The starting design is an antibody Fv set against an acyl-CoA thioesterase from Chitinophagaceae, with loops from both its heavy chain (HC) and light chain (LC) meeting the target. Every structure and binding effect here is computed by a predictive model, not measured.

Target: MGRFEQLITVTEAHCDALQHVNNVVYVQWLQDIAAAHWNSKVPADINASVVWMLRKWEIEYKAQAFPDDVLRIDTWTGNHSAVTWDRHFTITRVVDNQTILTATSVWILIDQQIGKPKRIDEAILNVLA

Starting design: VH: QVQLQESGPGLVKPSETLSLTCTVSGFPINKNLLHWVRQAPGKGLEWLGVILGNVWSQYNTPFTSRLTISVDTSKNQFSLKLSSVTAADTAVYYCARLSSRGPDHWGQGTLVTVSS VL: EIVLTQSPDFQSVTPKEKVTITCRASQSVSKALHWYQQKPDQSPKLLIKHASNLESGIPSRFSGSGSGTDFTLTINSLEAEDAATYYCQQRWPLPYTFGQGTKLEIK

This is the structural model for those sequences.
């Protein structure tokens, strides 16, 4: 099962004047863990030939996070089409298991040399299997 | 009431491992960020690292190869191990609960001398 | 790593005078700058949190100001008991860092 997780500590640098994590910071973290998951599994030859382009985010902010919180970000892949692959996320505060955020993104596979969409074949699907 | 208290040997030989324990009370040890800070005699304060339970930690850059912080929840203790010590590691060592949204809580400190 | 530089390193002061200590950060820490007092053989004591918020139980003669990179701790009428070493600390990102300290002594 293609699940991946990372832990992040919230510091004041992540927060707005109200001492909550800035909503844009969450988006950066979601992109970072998606890249980390792919990079942890992808063979070098495949990684050199393709790139993922974001098409869509759907993000639901369910609770606030504050300085000193430790958050667990979980990500996994969902359904795919000919050239797209869905990715799902949750962010949870470790100390109380409070869900902070849920998200879904849609990514387009791009042939890196041509710059056009590329069909997701078995080799691509098996990277995160 | 929140309390932290350092304990461990006051004398450590060069090249050996410095090992300290902080006993805590008044809060759940595995639900709070817990820090180690040290101060060489006559010098300033130096942040060593932080831990949350046994799931996440971060160490100050100069110490990443020598420092280990861990938690024993059954004993309400967290510990510091610093390997390959030299005289430069002689310091008062403090455990602390540093909170951005609440008060600080510090142990009283324990002097560790690195000497033959 | 955010370096905090205090000034002065040492100051000999007369009771009832106004004392000013500065802290400069190598990059912006917004308001995430805190001030500690440490007396000999004691743990650090938090005086001011978030640049200007006086901690409970701290005398009103202490105040703090600043944002970004330049911060000031002020003691408006020095008492003999204020002889101590003062540290600024940033909590903007990890690793947390401290200034090198400012020692105040009574003349």
């Amino acid at each position: 099962m293609g699940r991946f997780e990372q832990l992040i500590t919230v510091t004041e640098a992540h927060c707005d004047a109200l001492q909550h994590v800035n909503n844009v910071v969450y988006v950066q973290w979601l992109q970072d863990i998606a890249a980390a998951h792919w990079n942890s599994k992808v063979p070098a030859d495949i990684n050199a030939s393709v790139v993922w382009m974001l098409r869509k985010w759907e993000i639901e902010y369910k609770a606030q996070a504050f300085p000193d919180d430790v958050l667990r970000i979980d990500t996994w892949t969902g359904n795919h089409s000919a050239v797209t692959w869905d990715r799902h996320f949750t962010i949870t505060r470790v100390v109380d298991n409070q869900t902070i955020l849920t998200a879904t993104s849609v990514w387009i596979l791009i042939d890196q040399q041509i710059g056009k969409p590329k069909r997701i074949d078995e080799a691509i699907l098996n990277v995160l299997a | 009431q929140v309390q932290l208290q350092e304990s461990g040997p006051g004398l450590v030989k060069p090249s050996e491992t410095l090992s300290l324990t902080c006993t805590v009370s008044g809060f759940p040890i595995n639900k709070n960020l817990l820090h180690w800070v040290r101060q060489a005699p006559g010098k300033g304060l130096e942040w060593l690292g932080v831990i949350l339970g046994n799931v996440w930690s971060q160490y100050n850059t100069p110490f990443t190869s020598r420092l280990t912080i861990s938690v024993d929840t059954s004993k309400n203790q967290f510990s510091l191990k610093l390997s390959s010590v030299t005289a430069a590691d002689t310091a008062v060592y403090y455990c602390a609960r540093l909170s951005s949204r609440g008060p600080d809580h510090w142990g009283q400190g324990t002097l560790v001398t690195v000497s033959s | 790593e955010i370096v905090l530089t205090q000034s002065p390193d040492f100051q000999s002061v007369t009771p009832k005078e106004k004392v000013t200590i500065t802290c400069r950060a190598s990059q912006s820490v917004s308001k995430a700058l805190h001030w500690y007092q440490q007396k000999p053989d004691q743990s650090p004591k938090l005086l001011i949190k978030h640049a200007s918020n006086l901690e409970s139980g701290i005398p009103s003669r202490f105040s703090g100001s600043g944002s970004g990179t330049d911060f000031t701790l002020t003691i408006n009428s020095l008492e003999a008991e204020d002889a101590a070493t003062y540290y600024c600390q940033q909590r903007w990102p990890l690793p947390y860092t401290f200034g090198q300290g400012t020692k105040l002594e009574i003349k």

Numbering runs sequentially along each chain. Binder residues carry HC or LC, and untagged residues are the target's.

In CDR-H2, HC Leu52 and HC Trp56 cover a largely nonpolar patch formed by strand residues Leu7, Thr9 and Val70 and loop residues Val94 and Val95. CDR-H1 reaches Val95 and Asp68, while CDR-H3 lies along Phe66, Pro67 and Asp68. LC Trp92 in CDR-L3 uses its backbone to hydrogen-bond with Thr11 and the helical residues Glu12 and Ala13. LC Ala32 and LC His50 also meet Glu12.

What happens on changing HC lysine 31 to tryptophan and HC leucine 33 to threonine? Both sit in CDR-H1, where the lysine rests on Val95 and hydrogen-bonds to its backbone, and the leucine lies against Asp68.

The variant is a far poorer predicted binder, so the starting design remains the parent sequence. It cannot be placed reliably on the target, leaving no contacts to interpret. A bulky ring at HC 31 or a shorter side chain at HC 33 could be responsible.

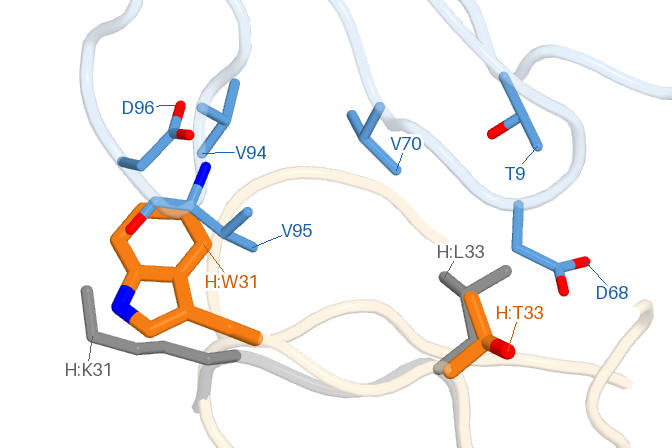
HC lysine 31 to tryptophan and HC leucine 33 to threonine are overlaid on the parent's pose near Asp68 and Val95, with old side chains gray, new ones orange and target residues blue. The close-ups each come from a single predicted structure, whose polar contacts are dashed; the description keeps to bonds found in a majority of the models.

How does the design respond to HC leucine 52 to tyrosine with HC glutamine 58 to glutamate? In CDR-H2, the leucine touches Val70, Val94 and Val95, while the glutamine has no lasting contact.

It is predicted to bind more tightly and becomes the parent sequence. HC Tyr52 covers Val70 and Val94, and HC Glu58 stays off the target. HC Leu33 gains Thr9, although HC Lys31 loses its hydrogen bond and HC Trp56 leaves Val70. An aromatic face may suit the valines, but the round does not separate the two substitutions.

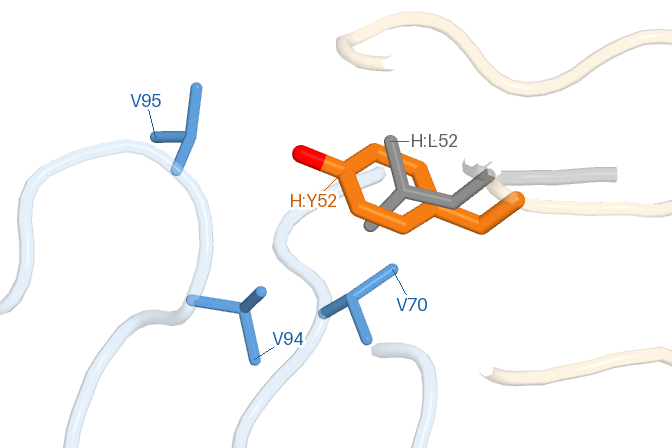
HC leucine 52 to tyrosine appears beside Val70, Val94 and Val95.

What follows from HC lysine 31 to phenylalanine and HC tyrosine 52 to isoleucine? The lysine now simply leans on Val95, and the tyrosine on Val70 and Val94.

Predicted binding is much weaker, and the parent sequence stands. With no dependable pose, any explanation is tentative: a ring may again fit badly at HC 31, or branched isoleucine may cover the valines poorly.

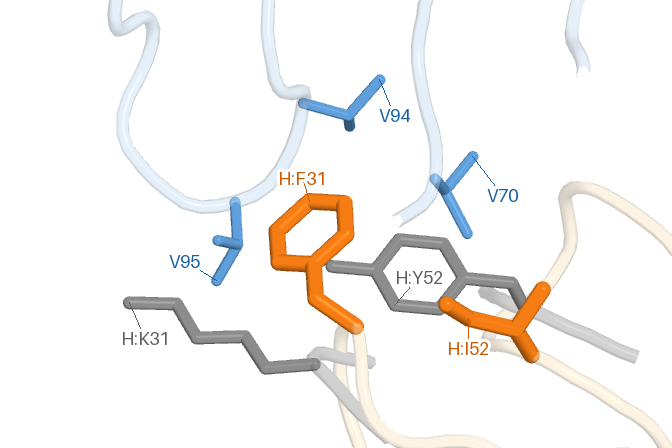
HC tyrosine 52 to isoleucine and HC lysine 31 to phenylalanine are drawn with Val70, Val94 and Val95.

What comes of HC glycine 102 to aspartate and LC proline 93 to glutamate? The glycine, in CDR-H3, makes no regular contact, and the proline, in CDR-L3, only grazes Thr11 and Ala13.

The pair gives a better predicted binder and is carried forward. Neither new residue adds a contact, but HC Ser100 trades a hydrogen bond to Glu12 for one to Asp68. Glycine and proline strongly influence backbone shape, so an indirect adjustment of the loops is plausible.

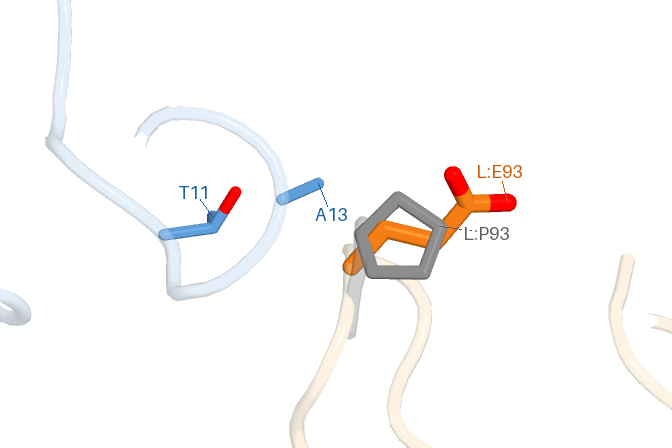
LC proline 93 to glutamate is shown near Thr11 and Ala13.

How do LC tryptophan 92 to methionine and LC glutamate 93 to valine fare? Besides making its backbone bonds, the tryptophan lies over Glu12 and Ala13, while the glutamate brushes Thr11 and Ala13.

This variant is predicted to bind more weakly and is dropped. LC Met92 keeps the packing but lacks the backbone bond to Glu12, and HC Ser100 loses its side-chain bond to Asp68. LC Val93 remains peripheral, yet its branched shape or lack of charge might disturb the loop.

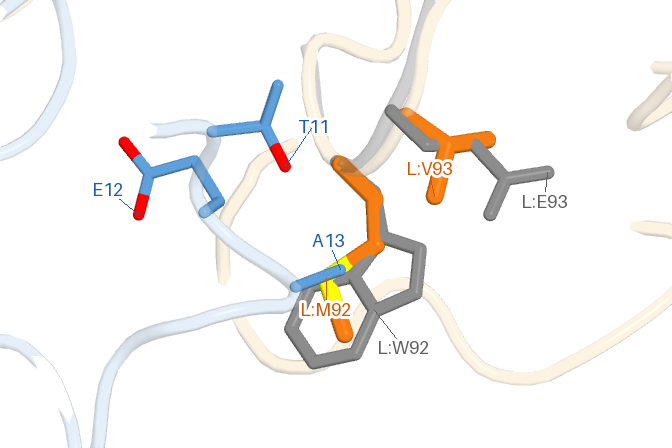
LC tryptophan 92 to methionine and LC glutamate 93 to valine appear with Thr11, Glu12 and Ala13.

What about LC glutamate 93 to leucine with LC leucine 94 to serine? In the parent sequence both old residues skim Thr11, and the glutamate also skims Ala13.

A far poorer predicted binder results, and neither substitution is kept. No trustworthy pose emerges. Such light contacts do not explain so large a loss, which suggests these positions may help shape CDR-L3.

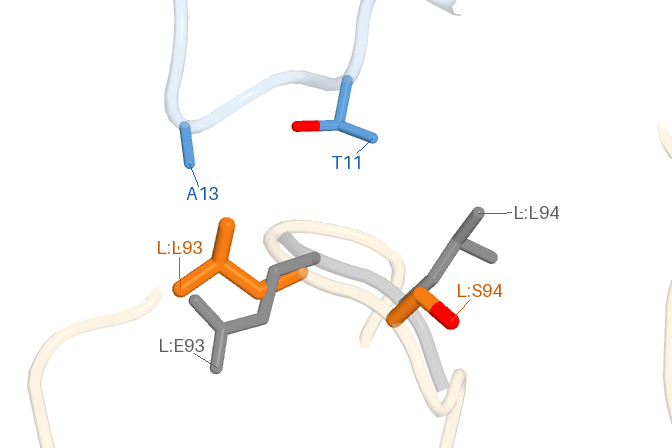
LC glutamate 93 to leucine and LC leucine 94 to serine are overlaid on the parent's pose by Thr11 and Ala13.

Where do HC serine 100 to methionine and LC tryptophan 92 to arginine lead? The serine, in CDR-H3, hydrogen-bonds to the Pro67 backbone and holds Asp68 through both side chain and backbone. The tryptophan spans Thr11 to Ala13.

Binding is predicted to weaken, so the parent sequence stays. HC Met100 touches Glu12, Pro67 and Asp68 but, lacking a hydroxyl, retains only the backbone bond. LC Arg92 holds Thr11 and Ala13 and lets go of Glu12 despite their opposite charges. Either loss could account for the outcome.

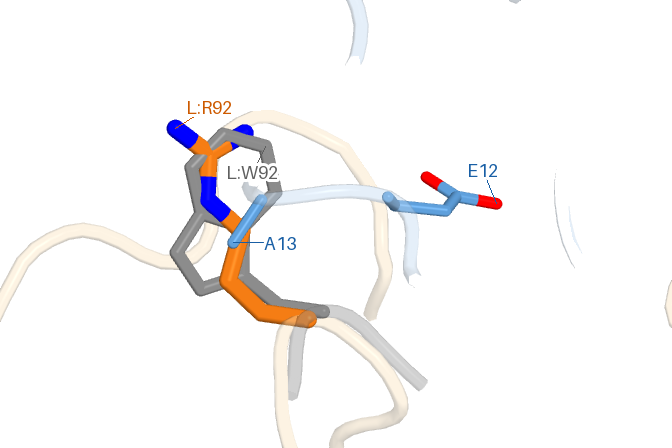
LC tryptophan 92 to arginine is drawn beside Glu12 and Ala13.

What is the effect of HC leucine 98 to methionine and HC serine 100 to threonine? The leucine, also in CDR-H3, just reaches Asp68, and the serine bonds to Pro67 and Asp68.

Predicted binding is about the same, and the parent sequence is retained. HC Thr100 rests on Pro67 and preserves the bonding to Asp68, so its hydroxyl probably stands in for serine's. HC Met98 makes no persistent contact, and HC Val55 slips off Leu7.

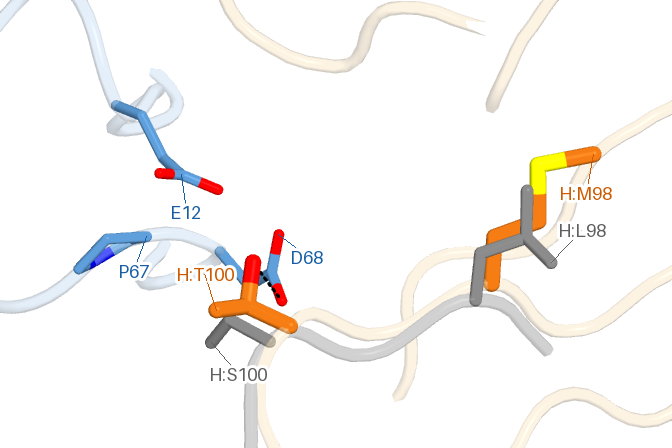
HC serine 100 to threonine and HC leucine 98 to methionine appear with Glu12, Pro67 and Asp68.

How does a round of HC tyrosine 52 to methionine and HC serine 100 to tryptophan turn out? The tyrosine covers Val70 and Val94, while the serine engages Pro67 and Asp68.

The variant is an equally good predicted binder, or nearly so, and is not adopted. HC Met52 reaches Val70, Val94 and Val95, and HC Trp56 regains Val70. HC Trp100 spreads over Glu12, Gln19 and Pro67, keeping the backbone bond to Asp68. This packing may offset the loss of the serine's hydroxyl bonds and of contacts from HC Leu33 to Thr9, HC Val55 to Leu7 and LC His50 to Glu12.

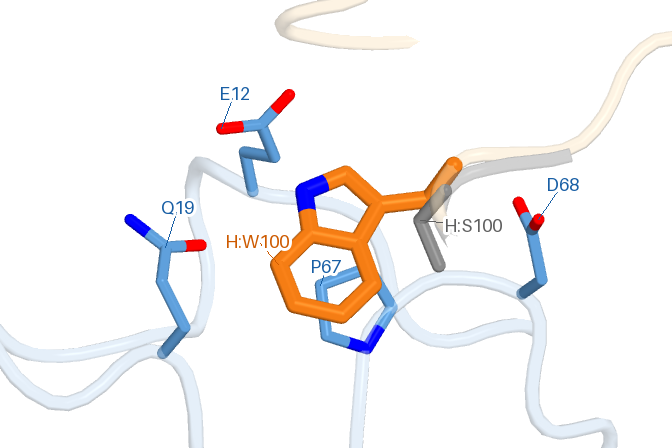
HC serine 100 to tryptophan is shown among Glu12, Gln19, Pro67 and Asp68.

What results from HC leucine 33 to isoleucine and HC valine 55 to tryptophan? The leucine sits against Thr9 and Asp68, and the valine, in CDR-H2, against Leu7.

The design is predicted to bind far more weakly and is set aside. HC Ile33 retains only Asp68, and HC Trp55 meets Val94 instead of Leu7. HC Tyr52 gains Val95 and LC Leu94 gains Thr9, but these contacts apparently cannot replace the heavy chain's fit along the strand bearing Leu7 and Thr9.

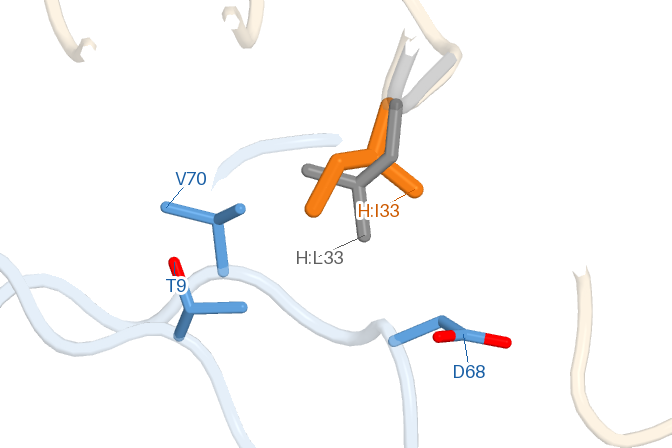
HC leucine 33 to isoleucine appears near Thr9, Asp68 and Val70.

How does HC valine 55 to isoleucine combine with LC tryptophan 92 to methionine? The valine touches Leu7, and the tryptophan's ring lies on Glu12 and Ala13.

Little changes in predicted binding, and the parent sequence continues. HC Ile55 keeps Leu7, while LC Met92 this time preserves the packing and all the backbone bonds. That hints that the earlier loss with this methionine involved its partner, LC Val93.

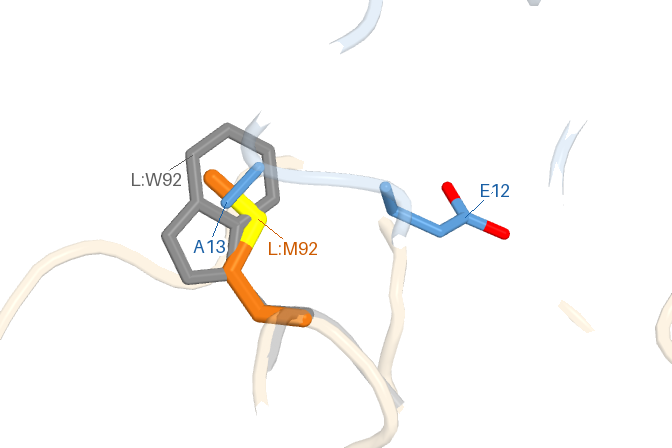
LC tryptophan 92 to methionine is drawn with Glu12 and Ala13.

What do HC lysine 31 to leucine and HC serine 99 to lysine do? The old lysine rests on Val95, and the serine, in CDR-H3, lightly touches Asp68.

They leave predicted binding roughly level and are not carried forward. HC Leu31 still meets Val95, suggesting that an aliphatic chain suffices there. HC Lys99 only grazes Asp68, forming no salt bridge, and HC Ser100 switches a hydrogen bond from Asp68 to Glu12.

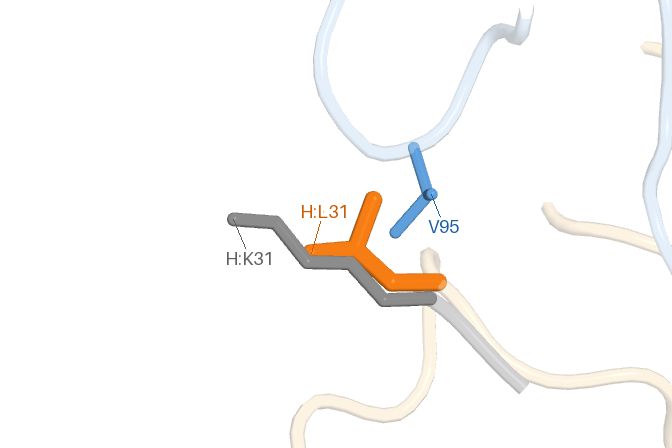
HC lysine 31 to leucine is shown beside Val95.

What happens with HC tyrosine 52 to phenylalanine and LC leucine 94 to tyrosine? The old tyrosine lies on Val70 and Val94, and the leucine scarcely reaches Thr11.

This is a better predicted binder, and it becomes the parent sequence. HC Phe52 adds Val95, and LC Tyr94 settles against Thr11. A ring without a hydroxyl plausibly suits the nonpolar valines, and the larger light-chain residue may fill a gap, though their shares of the gain are unknown.

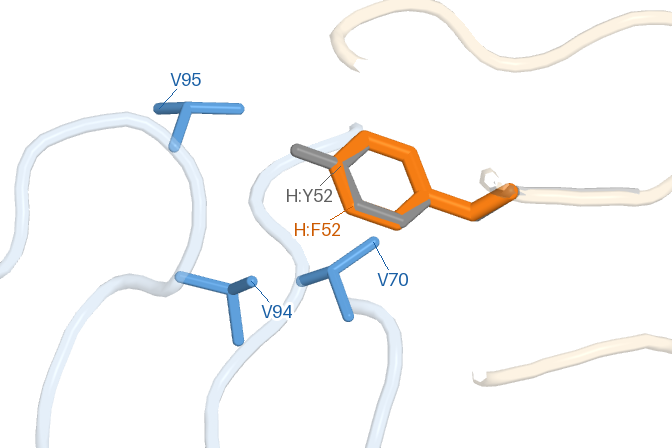
HC tyrosine 52 to phenylalanine appears with Val70, Val94 and Val95.

How does the design take HC leucine 33 to tyrosine and HC serine 100 to asparagine? The leucine contacts Thr9 and Asp68, and the serine bonds to Pro67 and Asp68.

It is predicted to bind much more weakly, and the parent sequence holds. The pose is too uncertain to read. Both substitutions border Asp68, and since HC 100 has accepted other side chains, crowding at HC 33 is a reasonable but unproven explanation.

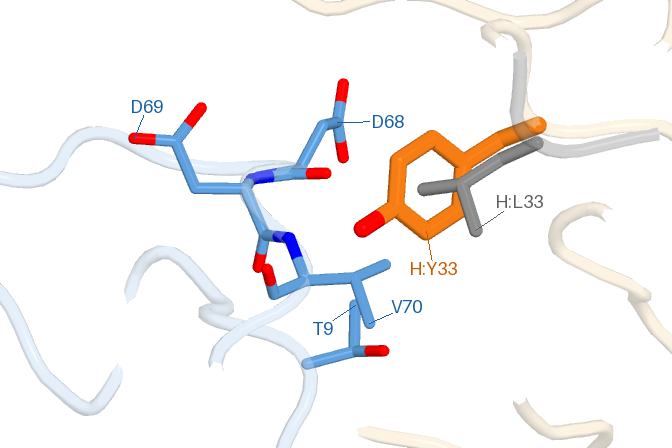
HC leucine 33 to tyrosine is overlaid on the parent's pose near Thr9, Asp68, Asp69 and Val70.

The best design overall carries HC Phe52, HC Glu58, HC Asp102, LC Glu93 and LC Tyr94. It is a far better predicted binder than the start, with a confidently modelled interface that includes a salt bridge from HC Arg101 to Asp69.

Final design: VH: QVQLQESGPGLVKPSETLSLTCTVSGFPINKNLLHWVRQAPGKGLEWLGVIFGNVWSEYNTPFTSRLTISVDTSKNQFSLKLSSVTAADTAVYYCARLSSRDPDHWGQGTLVTVSS VL: EIVLTQSPDFQSVTPKEKVTITCRASQSVSKALHWYQQKPDQSPKLLIKHASNLESGIPSRFSGSGSGTDFTLTINSLEAEDAATYYCQQRWEYPYTFGQGTKLEIK

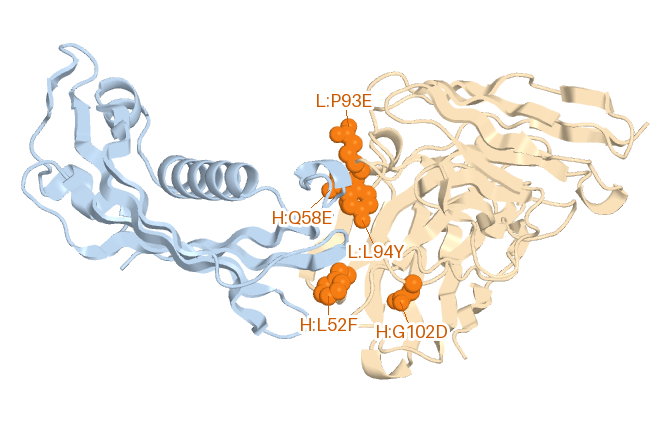
The whole final complex shows the target in pale blue and the binder in pale orange, with side chains that differ from the start as orange spheres.

Because substitutions come in pairs, lessons about single positions are inferences. The predictions favor nonpolar cover for the target's hydrophobic patch: phenylalanine at HC 52 on the valines, valine or isoleucine at HC 55 on Leu7, HC Trp56 on Leu7 and Thr9, and lysine or leucine at HC 31 on Val95. Around Asp68 they favor HC Leu33 and a small hydroxyl side chain at HC 100, although tryptophan there is tolerated in one pairing. Along Thr11 to Ala13 they favor intact backbone bonds from tryptophan or methionine at LC 92, followed by LC Glu93 and LC Tyr94, with LC His50 bonding to Glu12.

The predictions disfavor variants that replace HC Leu33, put an aromatic ring at HC 31 or tryptophan at HC 55, or bring arginine to LC 92, valine or leucine to LC 93, or serine to LC 94.